Scientist: The binder covers a surface of a GRAM domain-containing protein from malvids, made mostly of strands with a few adjoining loops.

The target sequence is: MGGLEKIYKRLFRVYDEEKLFKAYQCYLSTTAGPIAGLLFISSKKIAFCSERSIKVASSKGDLIRVHYKVSIPLCNIKGVNQSINSEKPSQKYIQVVTVDDFDFWFMGFLSYQKAFNCLEQARSLSFEQ

The starting minibinder, our current lead, is: MKKYKPIKVKPADKDSKDPAFTVELFSDDEDGNVLITIIIDKKDNVAAKDVTGSIPVFFFLSKKGKEEIFEVDENGNVSAYEEEE

Computed backbone of the complex, before any changes:
Amino acid sequence: MGGLEKIYKRLFRVYDEEKLFKAYQCYLSTTAGPIAGLLFISSKKIAFCSERSIKVASSKGDLIRVHYKVSIPLCNIKGVNQSINSEKPSQKYIQVVTVDDFDFWFMGFLSYQKAFNCLEQARSLSFEQ
Amino acid sequence: MKKYKPIKVKPADKDSKDPAFTVELFSDDEDGNVLITIIIDKKDNVAAKDVTGSIPVFFFLSKKGKEEIFEVDENGNVSAYEEEE
Repeated sequence: MGGLEKIYKRLFRVYDEEKLFKAYQCYLSTTAGPIAGLLFISSKKIAFCSERSIKVASSKGDLIRVHYKVSIPLCNIKGVNQSINSEKPSQKYIQVVTVDDFDFWFMGFLSYQKAFNCLEQARSLSFEQ
Repeated sequence: MKKYKPIKVKPADKDSKDPAFTVELFSDDEDGNVLITIIIDKKDNVAAKDVTGSIPVFFFLSKKGKEEIFEVDENGNVSAYEEEE
């Protein structure tokens, strides 16, 4: 397997006949700050994995270092929206809304429009399936 | 600082094959083992599984533009809090 596809298979469950399309470096926006990572777009899902460990706190005050992963099947995405802060146009977001109204905000793409187009195309292909 | 209020979270089926989405936290200091898997079903019920550490973990999600904080205790019980205006 090639490098990117090998990494994807190590990090995420790969379903039968799932094809990896692209991966984009970006940040997942959180109130604790942006989390740098890779957003994978496949024929079945989007999957984000943090590039570096982040610190999370226990209720006892201990800190542990973990990597963060999110996996969202394409069929459970009801919306993919572009959002640009009019006051800070360099802050461009892709909002992913799940069927149960959770939203995930991705930002800091090097190729913002390409990432958005890829995600929309992947969603279109998943409906044609 | 923003204030948060507790919200009720019903348990999900931790063995569900059709979640709305999942979140995983895993260690970077040993073999990269999964520490915890969080399952959110399509009715917003929540389950934690594959808990290999006994320490509580916090994570953050956003729903309808409001931040929700989820806490998973050492026994795998999930508590949730929603951002107040």

How do they meet?

Colleague: The binder's second strand pairs, backbone to backbone, with target H67, K69 and S71. Its fifth strand and the following loop pair with target D103 and D101, while hydrophobic side chains cover target F102 and F104. All the structures and changes in binding here are predicted, not measured.

Scientist: Is the binder mutant E24->Q + D44->I stronger or weaker than the current lead?

Colleague: Much weaker, by prediction. In the lead, E24 forms a salt bridge with target K69, and D44 sits near the like charge of target D100. The mutant removes both binder charges and has no reliable pose. Losing the bridge may outweigh any relief from repulsion, but the two effects cannot be separated.

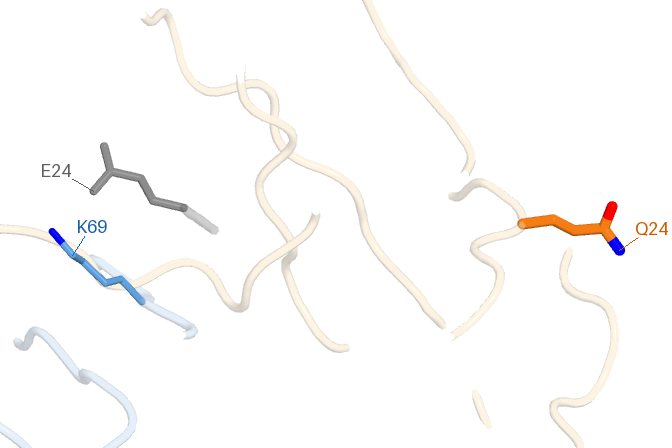
E24->Q overlaid on the lead's pose beside target K69, with the old side chain gray, the new one orange and the target blue. Each close-up shows one of several predicted models, with close polar atoms joined by dashes; some don't hold up in repeat predictions, and the text doesn't count them.

Scientist: How does F21->W fare against the target?

Colleague: It is predicted to fare worse. Binder F21 nestles among target I72, T98, F102 and F104. Tryptophan's larger ring and polar NH may suit this mostly hydrophobic patch less well, though its placement is uncertain.

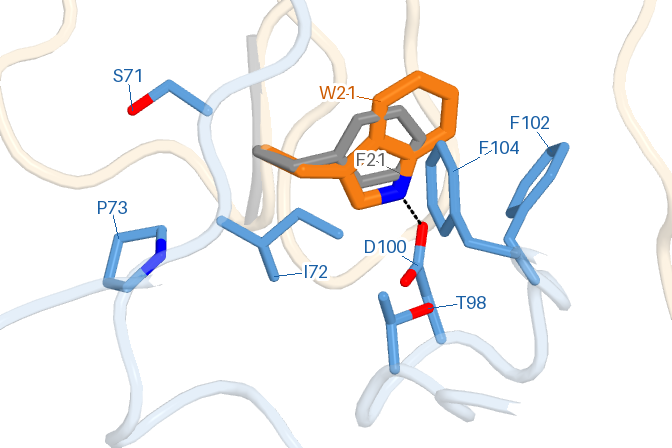
F21->W with target I72, T98, F102 and F104.

Scientist: Is A20->Y + D28->T going to bind worse?

Colleague: Yes, far worse in the prediction. The backbone of binder A20 hydrogen-bonds to target N76, while binder D28 bonds to target S53 and rests against H67. The mutant gives no dependable structure, so either the added bulk at 20 or the branched, neutral residue at 28 could be responsible.

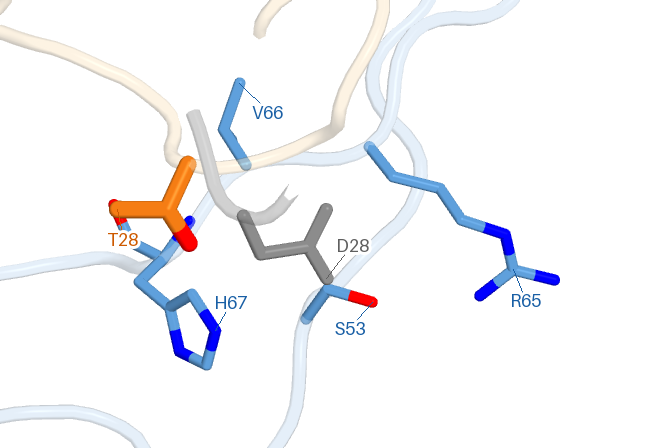
D28->T overlaid on the lead's pose, with target S53, R65, V66 and H67.

Scientist: Does A20->Q + V23->W + E24->N + K42->Y improve binding?

Colleague: No, predicted binding declines sharply. In the lead, V23 lies against target Y68, E24 pairs with target K69, and K42 hydrogen-bonds to target N76. Adding large rings and removing charges could disturb any of these, but the new contacts are unresolved.

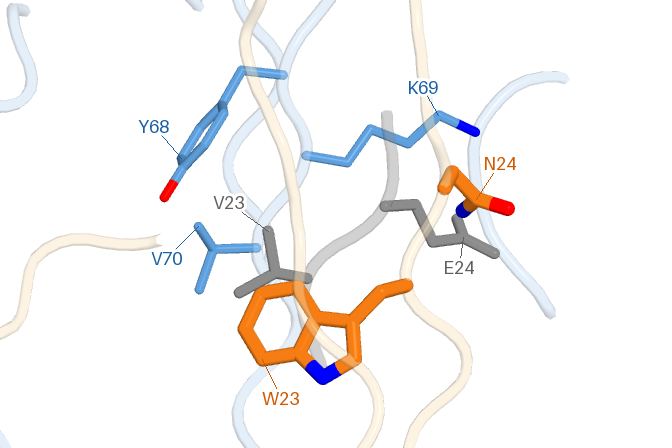
V23->W + E24->N overlaid on the lead's pose, with target Y68, K69 and V70.

Scientist: Is E68->I stronger or weaker?

Colleague: It is expected to be much weaker. Binder E68, in the sixth strand, only grazes target F102, and the mutant cannot be placed reliably. The contacts do not explain so large a drop.

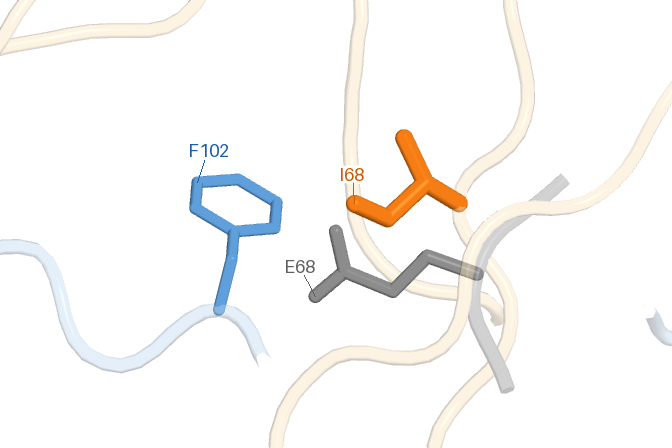
E68->I beside target F102.

Scientist: How does F26->Y + K42->R + L61->E + E68->D fare?

Colleague: Far worse, as modelled, with no clear binding arrangement. Binder F26 lies against target C49, H67 and K69, and binder L61 covers target F102 and F104. Putting a carboxylate against those phenylalanines is a plausible cost, although the other substitutions could contribute.

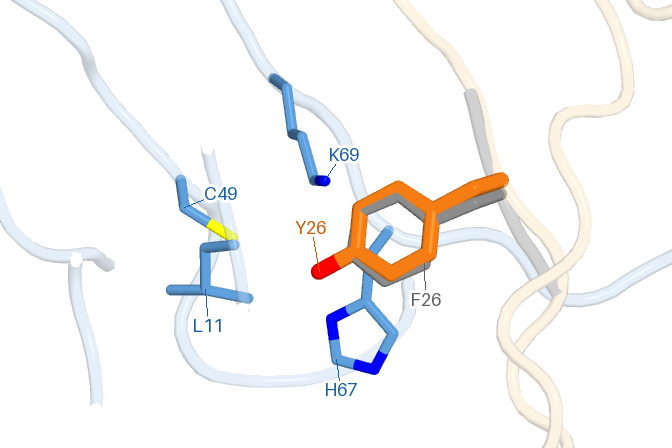
F26->Y with target L11, C49, H67 and K69.

Scientist: Will E24->A + I55->V + F58->L + E71->D bind worse?

Colleague: Yes, much worse by prediction, and the pose is uncertain. Alanine cannot keep the salt bridge to target K69, and valine shortens binder I55, which leans on target I64. Binder F58 hardly reaches the target and E71 has no lasting contact, but no single substitution can be blamed or cleared.

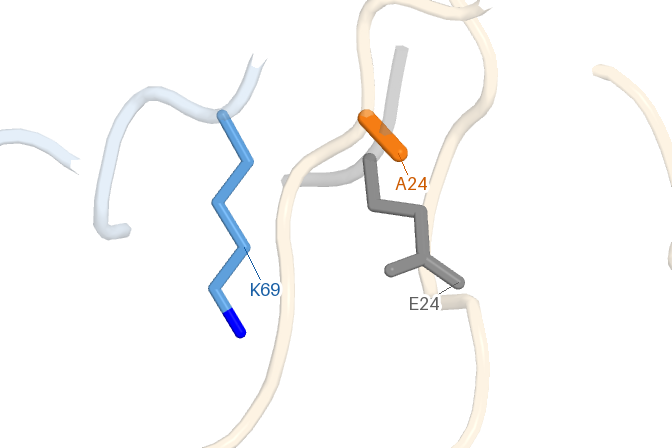
E24->A beside target K69.

Scientist: Does E24->Y alone improve on the current lead?

Colleague: No, computed binding falls steeply, leaving no trustworthy pose. Tyrosine could still offer a backbone hydrogen bond to target K69, but lacks glutamate's negative charge. That suggests the acidic side chain matters in this lead.

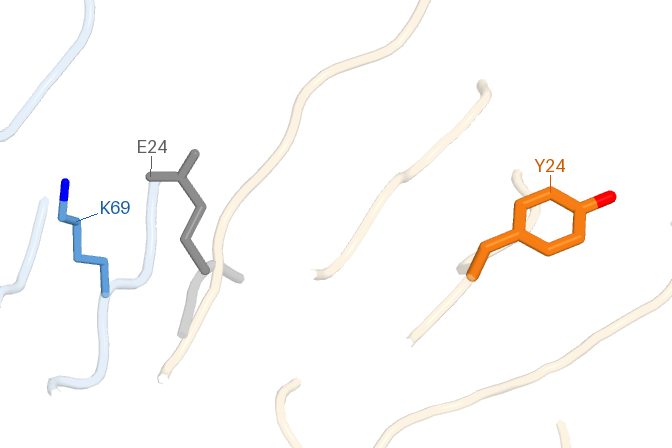
E24->Y overlaid on the lead's pose beside target K69.

Scientist: Is T22->F + K42->Y + P56->Q + K64->R stronger or weaker?

Colleague: Far weaker, as predicted. Binder T22 and K64 make backbone bonds with target S71 and D101 respectively, binder P56 touches target S59, and binder K42 reaches target N76. Without a credible mutant structure, the cause stays open.

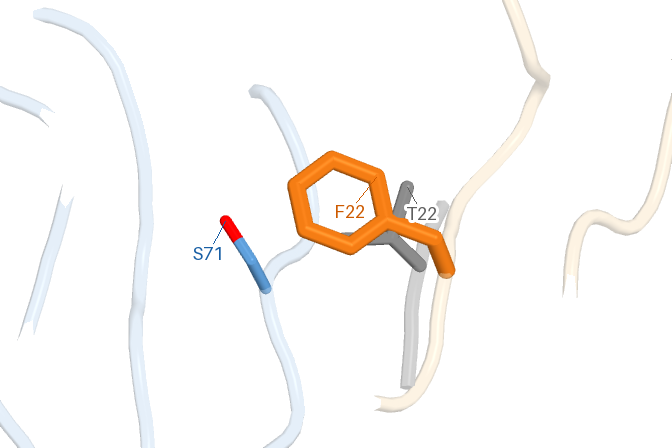
T22->F beside target S71.

Scientist: How does S62->R fare?

Colleague: About equally in the prediction, so it is not carried forward. Arginine keeps serine's backbone pairing with target D103 and replaces its other hydrogen bond with packing and a salt bridge. However, binder K64 and G65 lose their backbone bonds to that same aspartate, which may cancel the gain.

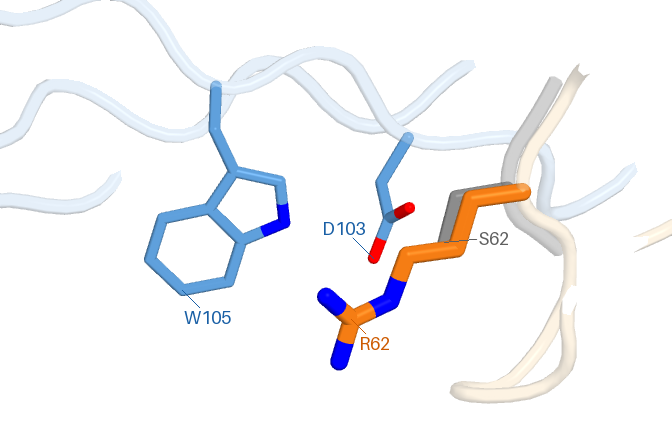
S62->R with target D103 and W105.

Scientist: Is A20->G + F26->H + D28->N + L35->Y going to bind worse?

Colleague: Yes, predicted binding is far worse. Binder A20, F26 and D28 run along the target from N76 to H67 and S53, while binder L35 just brushes target V66. Glycine might loosen the binder's second strand, but there is no firm pose to distinguish that from the other changes.

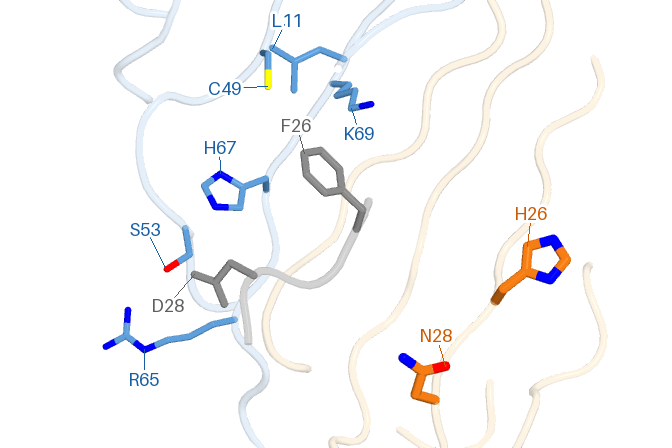
F26->H + D28->N overlaid on the lead's pose, with target C49, S53, H67 and K69.

Scientist: Does K42->L improve binding?

Colleague: No, modelled binding declines greatly. Leucine lacks the reach and amino group with which this loop lysine bonds to target N76, and it removes a positive charge near target D100. Either loss could matter, but leucine's own contacts are unknown.

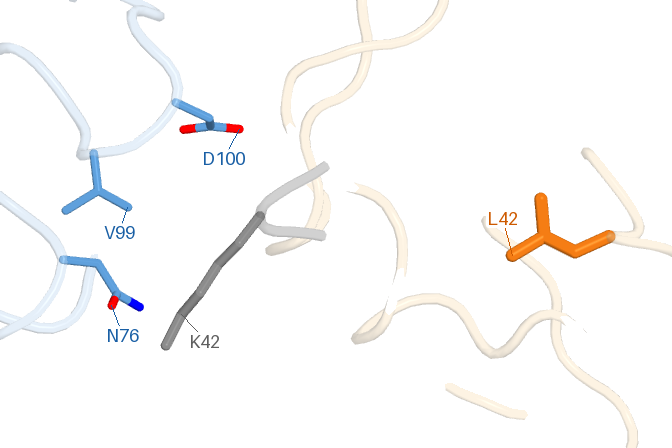
K42->L overlaid on the lead's pose, with target N76, V99 and D100.

Scientist: Is F21->Y stronger or weaker?

Colleague: Much weaker by prediction, without a reliable pose. Tyrosine adds only a hydroxyl to the ring lying among target I72, T98, F102 and F104. Together with the tryptophan result, this suggests little tolerance for extra size or polarity there.

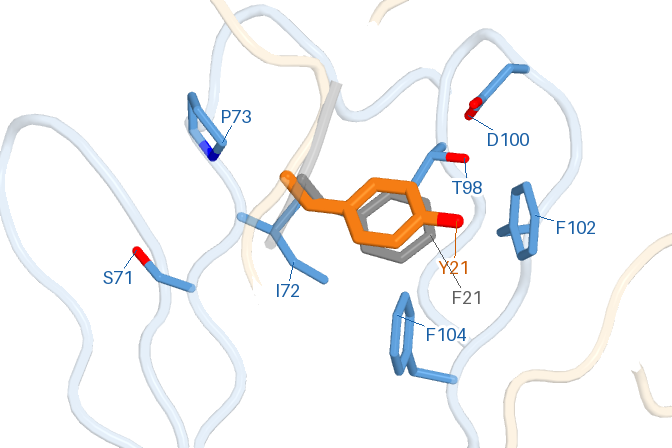
F21->Y with target I72, T98, F102 and F104.

Scientist: How does F26->V fare?

Colleague: It is predicted to fare better, and becomes the current lead. Valine keeps the backbone bond to target H67 and the packing against K69, while giving up the ring's contacts with C49 and H67. Lost contacts do not explain a gain, but beta-branched valine favors strands and may steady the pairing.

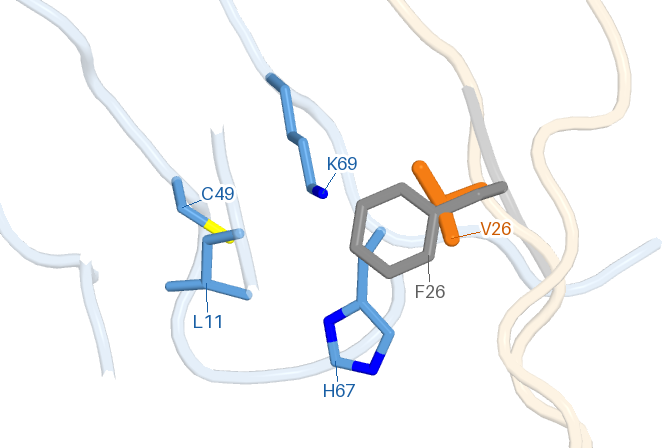
F26->V with target L11, C49, H67 and K69.

Scientist: On that lead, will D44->G + S54->D + P56->K + E67->A bind worse?

Colleague: No, better by prediction, and all four carry forward. Glycine removes the like charge near target D100. Binder D54 gains a hydrogen bond involving the backbone with target S59, where serine had no stable contact. Binder K56 only skims target S59, where proline packed, and binder A67 loses glutamate's bond to target T31. Elsewhere, binder K42 now rests on target V99, and binder V57 on target V56. Less repulsion and the new contacts may help, but no substitution earns the credit alone.

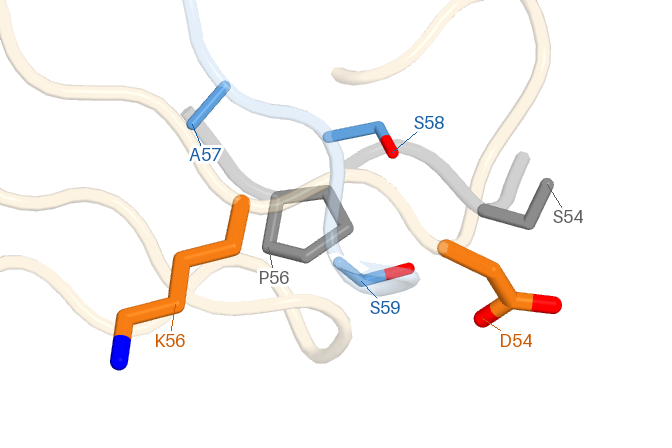
P56->K + S54->D with target A57, S58 and S59.

Scientist: Does F21->Y + E24->Y + K42->S + V57->E improve on the current lead?

Colleague: No, expected binding drops sharply. Binder Y21 keeps phenylalanine's partners. Binder Y24 keeps the backbone bond to target K69 and adds packing; E24 has no salt bridge to lose in this lead. Binder S42 and E57 largely let go of target V99 and V56. Binder I40 also leaves target F102, and binder G65 loses its bond to target D103, although binder K56 gains one to target A57. Thinner hydrophobic packing may contribute, and each tyrosine is already unfavorable alone in the starting design.

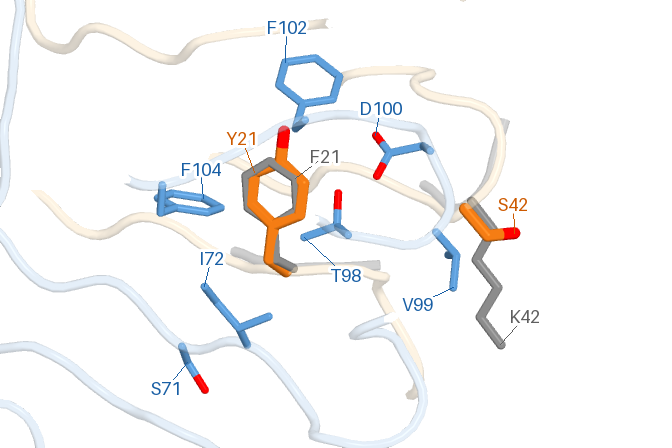
F21->Y + K42->S with target I72, T98, V99, F102 and F104.

Scientist: Is E24->A + L25->T + D28->P + S62->N stronger or weaker?

Colleague: Far weaker, as computed, with no settled pose. In the current lead, D28 pairs its backbone with target R65, and proline, lacking an amide hydrogen, could disrupt that. Threonine also offers less hydrophobic surface where binder L25 meets target V66 and Y68. The changes facing target K69 and D103 may add to the cost.

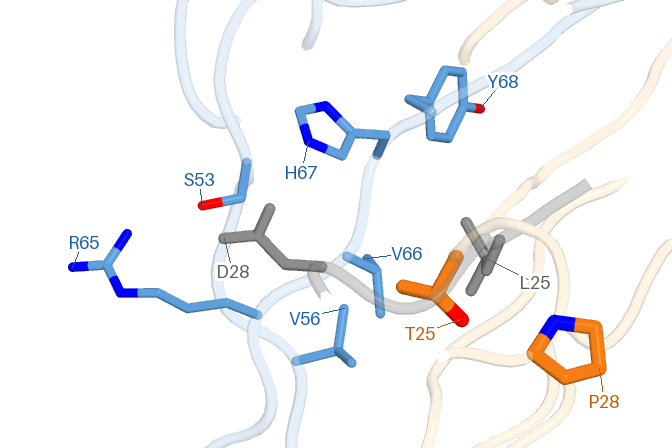
D28->P + L25->T overlaid on the lead's pose, with target S53, R65, V66, H67 and Y68.

Scientist: How does L25->F + D28->Y fare?

Colleague: Better in the prediction, so it becomes the current lead. Binder F25 stays on target Y68 and trades target V66 for V56. Binder Y28 gives up aspartate's hydrogen bonds to target S53 and H67, but keeps the backbone pairing with R65 and lies across S53, R65, V66 and H67. Binder I55 gains packing on target V56 and binder K56 pairs with target A57, while binder D54 loses a backbone bond to target S59. Broader aromatic coverage may explain the gain, which belongs to the pair.

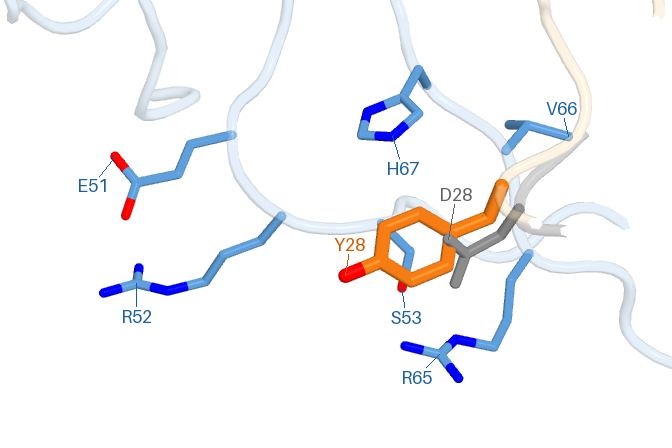
D28->Y with target S53, R65, V66 and H67.

Scientist: Which design is best overall?

Colleague: That one, predicted to bind far better than the start, with a confidently modelled interface. It carries L25->F + F26->V + D28->Y + D44->G + S54->D + P56->K + E67->A.

Its sequence is: MKKYKPIKVKPADKDSKDPAFTVEFVSYDEDGNVLITIIIDKKGNVAAKDVTGDIKVFFFLSKKGKAEIFEVDENGNVSAYEEEE

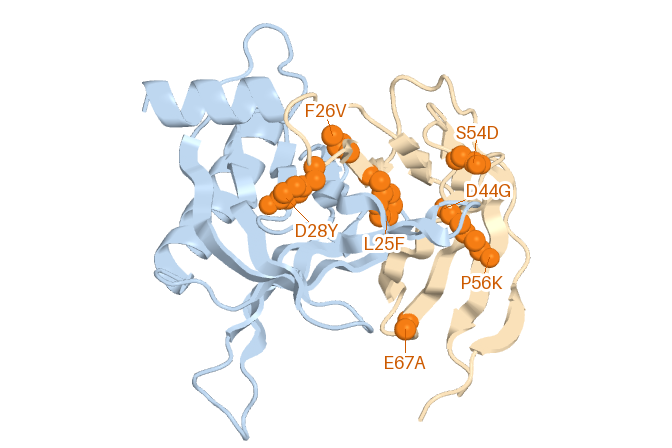
The final complex, with the target pale blue, the binder pale orange and side chains that differ from the start as orange spheres.

Scientist: What does this target want from a binder?

Colleague: The predictions favor backbone pairing, with binder positions 22, 24, 26 and 28 along target S71, K69, H67 and R65, and positions 62 and 64 along target D103 and D101. They favor hydrophobic cover for target F102 from binder F21, I40, L61 and F70. On the binder, single substitutions support phenylalanine at 21, valine at 26, lysine at 42 and glutamate at 24 and 68, while serine and arginine do about equally at 62. Aromatics at 25 and 28 are favored as a pair, and G44, D54, K56 and A67 as a group.

They argue against a larger or more polar ring at 21, tyrosine at 24, leucine at 42 and isoleucine at 68. Less certainly, since these come only in combinations, they discourage proline at 28 and acidic side chains at 57 or 61, which face hydrophobic parts of the target.